A tryptophan flanked by tyrosines and phenylalanines marks the helical site examined on this DUF3447 domain-containing protein from Trichomonas vaginalis. Acidic residues lie on one side of it, and loops bearing arginine, lysine and isoleucines on the other.

Target sequence: MSECLKIQEPDYDCMEYAIISHNIDFVTFLMNVYNIEIDLFYCGWFNNLESFLVYFDQTNDINKCFVDSAMFDTPSLLEYFLSHGANINEKDNNGRTALHIAVKIII

Starting nanobody (VHH): EVQLVESGGGVVQPGGSLRLSCVASRIDIRRNPMAWYRQTPGNQRDWLATILGRDIANYADSVKGRFTVSRDNAKNTVYLQMNSLRPEDTALYYCRDERNDYWGQGTLVTVSS

Co-folded model of the target and the binder:
Amino acid sequence: MSECLKIQEPDYDCMEYAIISHNIDFVTFLMNVYNIEIDLFYCGWFNNLESFLVYFDQTNDINKCFVDSAMFDTPSLLEYFLSHGANINEKDNNGRTALHIAVKIII
Amino acid sequence: EVQLVESGGGVVQPGGSLRLSCVASRIDIRRNPMAWYRQTPGNQRDWLATILGRDIANYADSVKGRFTVSRDNAKNTVYLQMNSLRPEDTALYYCRDERNDYWGQGTLVTVSS
């Protein structure tokens, strides 16, 4: 935490490190104080569900969170978003659906 | 369009070293996990190493201690330093952008006496 603040304002790399280290206090600090967006790809890659849910709480972006939650291999999370209005055919910025993302992890 | 171009492959004797490069164009790889894979004929691609952010790297057990992944953000380039090469390291080596699922064309490494 302190290393990211010593010389300049924290940046995207600081948020990535906070997510990787599962430092939820630093994640929420970076988001709330410096408006640095939580990267949902890193949340999924490093199994940081807590930071993912902070993003959802702050944005209420059901469709984006549905698609990006596919990385967690947690069917109940996908069911939660679908039951709350997520579009099963929603695509991420690369045109991938939740199914595409889930299959990518297997290989 | 986005391109990943690997280079630096070649023929080397056992115990030798090679440094592979992967130059990215039309995509900023600084924020992407970048990985190296290799493939032998008739087999699927095997993961070797991934670099995340500036300096966080993970390695497959088969190459840990011998291979080092690094990046140069100014050149938009990822490297694989391969030391103590063995004949079983002979393969086509690929660079991959793990966020966006882009692959390079591969660069051939041959380790033979």

All structures and outcomes were computed, so each verdict reflects a predicted interface and not an experiment. Each design was made from, and compared with, the best so far, called the incumbent. Numbering is sequential along each chain, not by an antibody scheme.

At the start, the nanobody's CDR1 lay against target Tyr12, Phe41 and Tyr42, and CDR2 against Tyr17, Ile20 and Phe46. CDR3 packed on target Trp45 and formed salt bridges with Asp39, Arg96 and Lys104.

The first design changed leucine 52 to glycine and arginine 54 to valine in CDR2, and it ranked lower. Leu52 had packed on target Phe46, while Arg54 only grazed Tyr17. No reliable pose emerged, but glycine offers no side chain to cover an aromatic ring, a plausible cost.

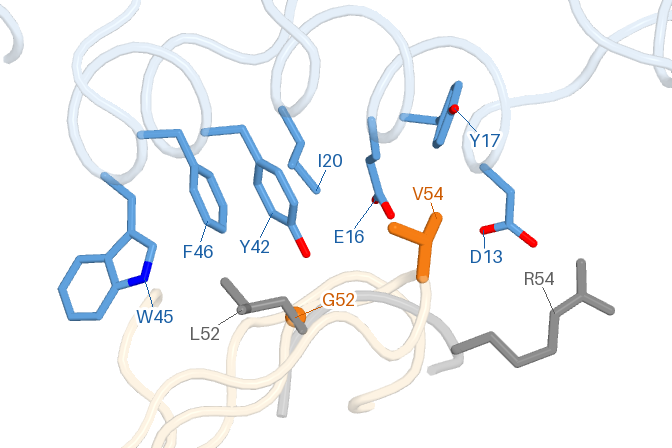
Leucine 52 to glycine and arginine 54 to valine near target Tyr17 and Phe46, with old side chains gray, new ones orange and target residues blue. Only one of the repeated predictions is pictured each time, with dashes for its possible hydrogen bonds; a bond that most other predictions lack is treated as absent in the text.

With asparagine 100 to arginine and aspartate 101 to arginine in CDR3, predicted affinity fell. Asn100 had hydrogen-bonded to target Asn94, and Asp101 had paired with target Arg96 and Lys104. The complex could not be placed confidently, perhaps because the added positive charges faced an already basic patch.

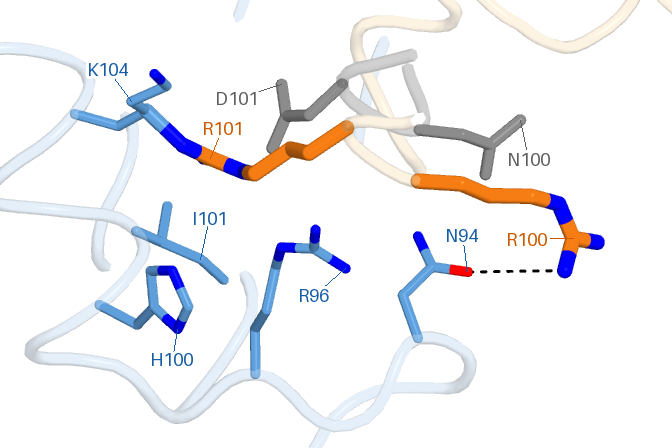
Asparagine 100 and aspartate 101, each to arginine, near target Asn94, Arg96 and Lys104.

Proline 33 to tryptophan in CDR1, with arginine 99 to serine in CDR3, made binding less likely by the model. Pro33 had rested on target Phe41 and Tyr42, and Arg99 had bridged to Asp39. The pose became uncertain; either crowding by tryptophan or loss of the salt bridge could be responsible.

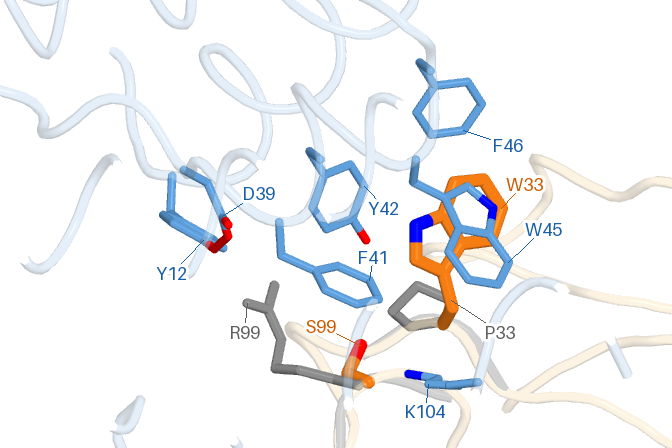
Proline 33 to tryptophan and arginine 99 to serine, overlaid on the earlier pose, near target Asp39, Phe41 and Tyr42.

Arginine 31 to lysine in CDR1 and arginine 96 to glutamine in CDR3 gave a lower-ranking design with no dependable pose. Arg31 had packed on target Tyr12, whereas the nanobody's Arg96 had hardly reached Lys104. Lysine keeps the charge but lacks the flat guanidinium group, which may suit a tyrosine ring better.

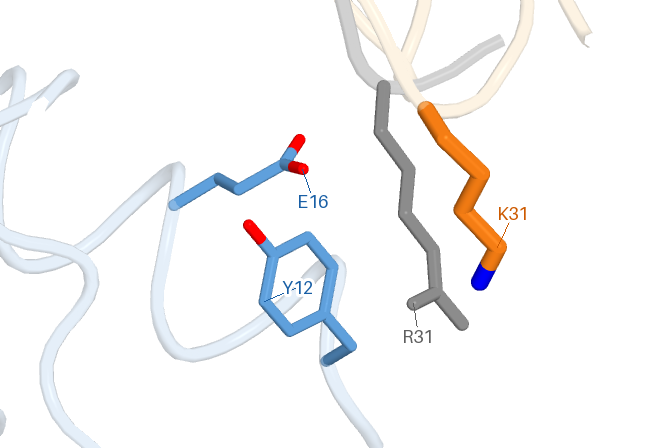
Arginine 31 to lysine near target Tyr12 and Glu16.

Aspartate 55 to asparagine and isoleucine 56 to leucine, both in CDR2, left predicted affinity essentially unchanged. The hydrogen bond from position 55 to target Tyr17 faded, while leucine covered Tyr17 and Ile20 as isoleucine had. This edge appeared to tolerate conservative edits, and the starting nanobody remained the incumbent.

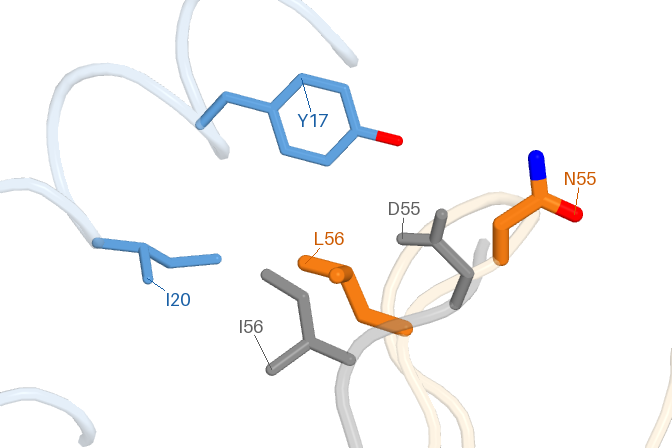
Aspartate 55 to asparagine and isoleucine 56 to leucine near target Tyr17 and Ile20.

Leucine 52 to valine, together with asparagine 100 to tyrosine, raised predicted affinity, and this design became the incumbent. Valine kept target Phe46 and added Tyr42, and the nanobody's Pro33 now reached Trp45. Tyrosine replaced the hydrogen bond to target Asn94 with packing. The shorter valine may have let the loops settle against the aromatic cluster, although neither edit was tested alone.

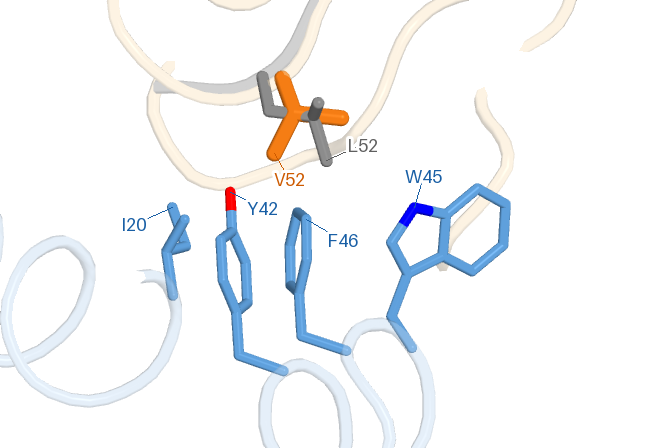
Leucine 52 to valine near target Tyr42, Trp45 and Phe46.

A design carrying arginine 96 to tyrosine and arginine 99 to tyrosine in CDR3 ranked far lower and had no trustworthy pose. The nanobody's Arg96 had sat near the like-charged target Lys104, but Arg99 had bridged to Asp39 and packed on Phe41 and Tyr42. Tyrosine cannot form that salt bridge, which probably outweighed any relief of repulsion.

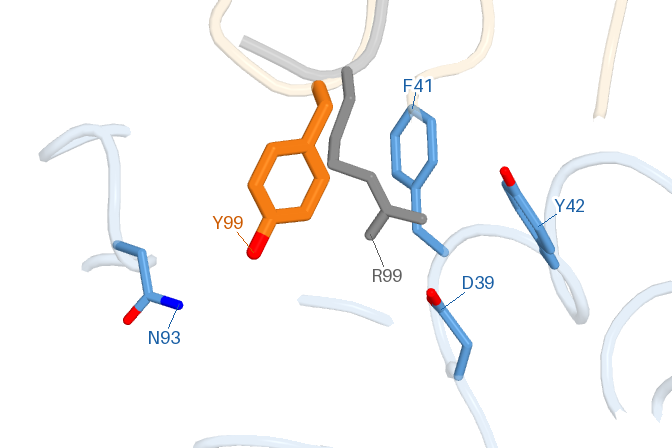
Arginine 99 to tyrosine near target Asp39, Phe41 and Tyr42.

After proline 33 to isoleucine and tyrosine 100 to histidine, the ranking held about level and the incumbent stayed. Isoleucine added target Tyr42 and Phe46 to proline's contacts with Phe41 and Trp45, and histidine still packed on Asn94. A backbone hydrogen bond to target Tyr42 shifted from the nanobody's Arg31 to its Asn32. Broader contact brought no evident gain.

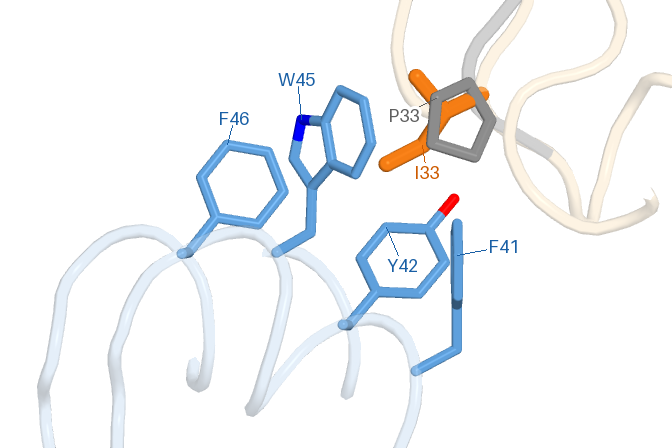
Proline 33 to isoleucine near target Phe41, Tyr42, Trp45 and Phe46.

The design with arginine 31 to isoleucine and tyrosine 100 to methionine was predicted to bind more weakly. In the incumbent, Arg31 packed on target Tyr12 and formed a salt bridge with Glu16; isoleucine lost both and merely leaned on Glu16. The nanobody's Arg99 also lost contacts. Methionine still packed on target Asn94, so position 31 was the likelier cause.

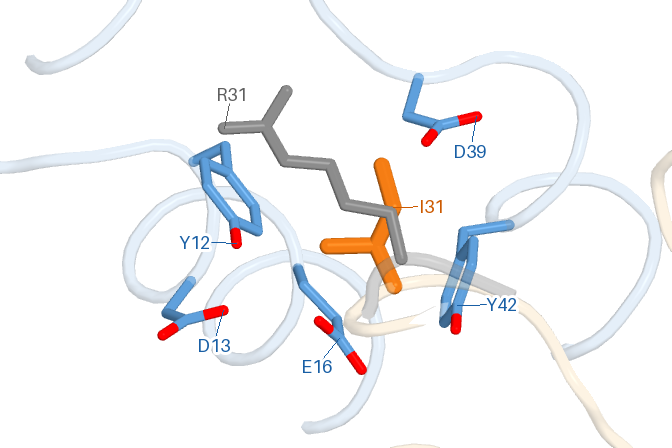
Arginine 31 to isoleucine near target Tyr12, Glu16 and Tyr42.

Tyrosine 100 to asparagine and aspartate 101 to tryptophan produced a higher-ranking design, the new incumbent. Asparagine regained its hydrogen bond to target Asn94. Tryptophan gave up the salt bridges to target Arg96 and Lys104 and packed on both residues and on Ile101. Long basic side chains offer a ring both hydrocarbon surface and cation–π attraction, which may explain the favorable exchange.

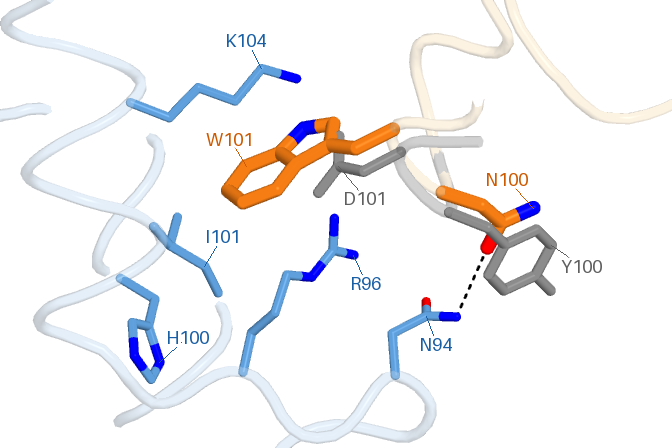
Tyrosine 100 to asparagine and aspartate 101 to tryptophan near target Asn94, Arg96, Ile101 and Lys104.

Predicted affinity fell sharply with proline 33 to aspartate and valine 52 to leucine. The original residues had together covered target Phe41, Tyr42, Trp45 and Phe46, and no confident pose remained. Leucine had been accommodated in the starting nanobody, so suspicion fell mainly on placing a charge against the aromatic cluster.

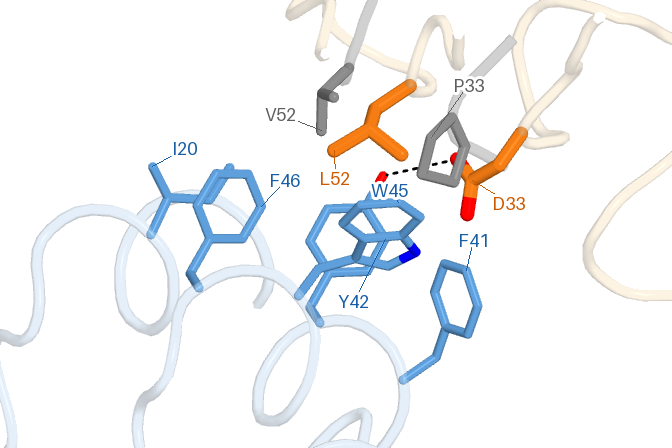
Proline 33 to aspartate and valine 52 to leucine near target Phe41, Tyr42, Trp45 and Phe46.

Arginine 99 to threonine, paired with asparagine 100 to serine, was much less likely to bind, by the model, and yielded no settled pose. Threonine could not reproduce arginine's salt bridge to target Asp39, and serine may have been too short to reach Asn94. Position 100 had accepted several residues, which pointed toward the loss of Arg99.

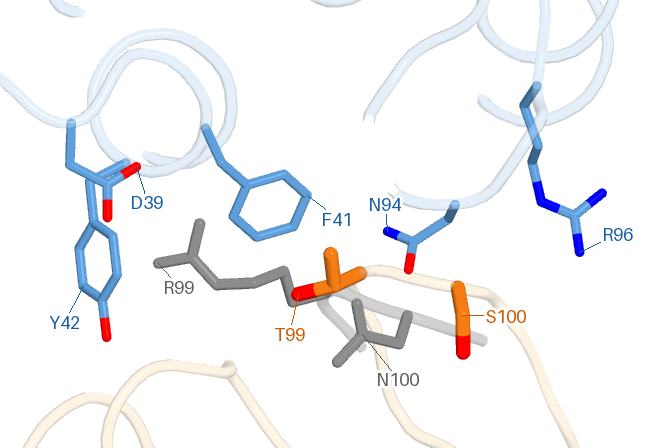
Arginine 99 to threonine and asparagine 100 to serine near target Asp39, Phe41 and Asn94.

Arginine 31 to alanine, with threonine 50 to isoleucine in CDR2, ranked far below the incumbent. Alanine kept the backbone hydrogen bond to target Tyr42 but lost Tyr12 and Glu16, and the nanobody's Trp101 slipped off target Ile101. Isoleucine packed on target Trp45, which threonine had only brushed, but this apparently did not compensate.

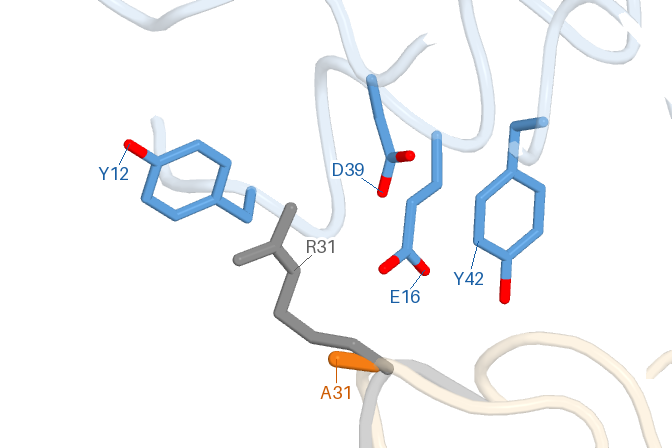
Arginine 31 to alanine near target Tyr12, Glu16 and Tyr42.

Aspartate 28 to asparagine in CDR1 and glycine 53 to methionine in CDR2 were together predicted to tighten binding, and both were carried forward. Position 28 made no stable contact before or after. Methionine packed on target Asp13, Glu16, Tyr17 and Tyr42, probably filling space that glycine had left open. Elsewhere, the nanobody's Arg30 gained a salt bridge to target Asp13, and Trp101 extended to Ile105 and Ile106.

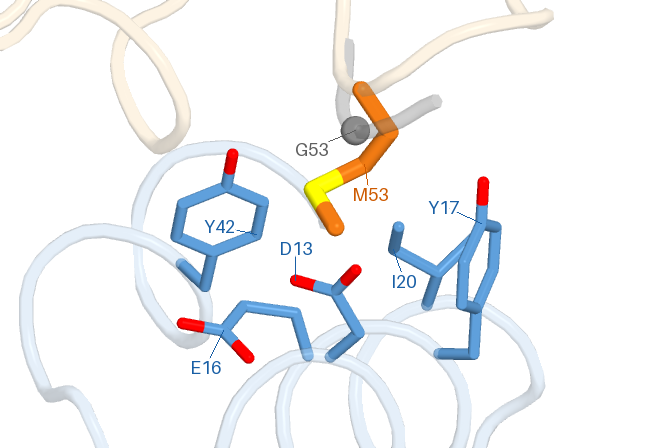
Glycine 53 to methionine near target Asp13, Glu16, Tyr17 and Tyr42.

Arginine 30 to phenylalanine and arginine 31 to glycine in CDR1 lowered predicted affinity. Phenylalanine touched target Asp13 without the salt bridge, and glycine retained only the backbone hydrogen bond to Tyr42, losing Tyr12 and Glu16. The result suggested that this acidic edge prefers positive partners.

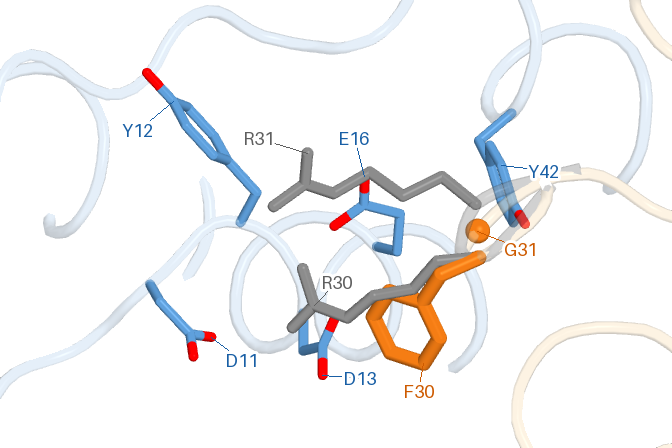
Arginine 30 to phenylalanine and arginine 31 to glycine near target Tyr12, Asp13 and Glu16.

With methionine 53 to glycine and asparagine 100 to tyrosine, the design ranked much lower. Glycine lost all of methionine's packing, and the nanobody's Trp101 no longer reached target Ile106. Tyrosine still packed on target Asn94, so the vacated space at position 53 was the more probable cause.

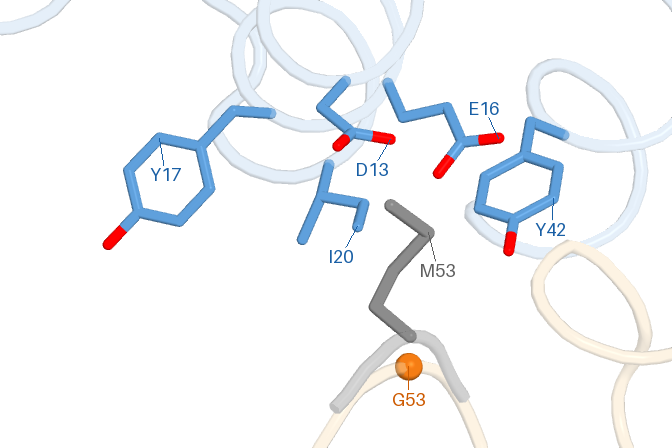
Methionine 53 to glycine near target Asp13, Glu16, Tyr17 and Tyr42.

The best design overall was therefore the incumbent carrying aspartate 28 to asparagine, leucine 52 to valine, glycine 53 to methionine and aspartate 101 to tryptophan. It ranked far above the start and had a confidently predicted interface.

Final nanobody: EVQLVESGGGVVQPGGSLRLSCVASRINIRRNPMAWYRQTPGNQRDWLATIVMRDIANYADSVKGRFTVSRDNAKNTVYLQMNSLRPEDTALYYCRDERNWYWGQGTLVTVSS

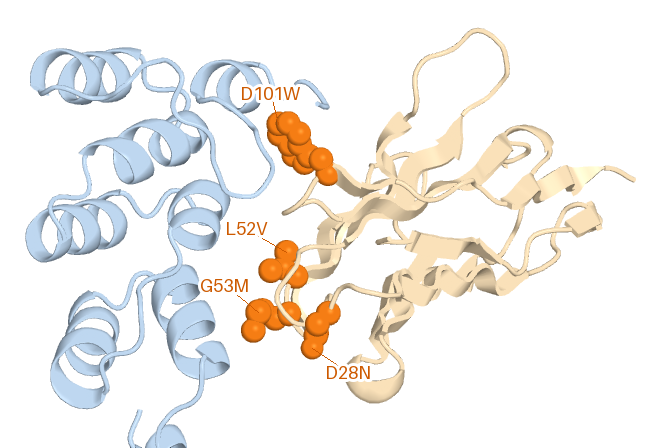
The final complex, with the target pale blue, the nanobody pale orange and side chains differing from the start as orange spheres.

Although the edits came in pairs, the predictions favored a consistent pattern. Arginines at nanobody positions 30, 31 and 99 suited target Asp13, Glu16 and Asp39, with the latter two arginines also packing on aromatic rings. The cluster around target Trp45 favored compact nonpolar residues: proline or isoleucine at 33 and valine at 52. A long, flexible methionine at 53 fitted beside target Tyr17 and Tyr42, and tryptophan at 101 covered target Arg96, Lys104 and the neighboring isoleucines. Positions 55, 56 and 100 were more permissive. The predictions argued against replacing Arg31 or Arg99, putting charge or great bulk at 33, leaving glycine at 52 or 53, and pointing arginines from 100 and 101 at the target's basic patch.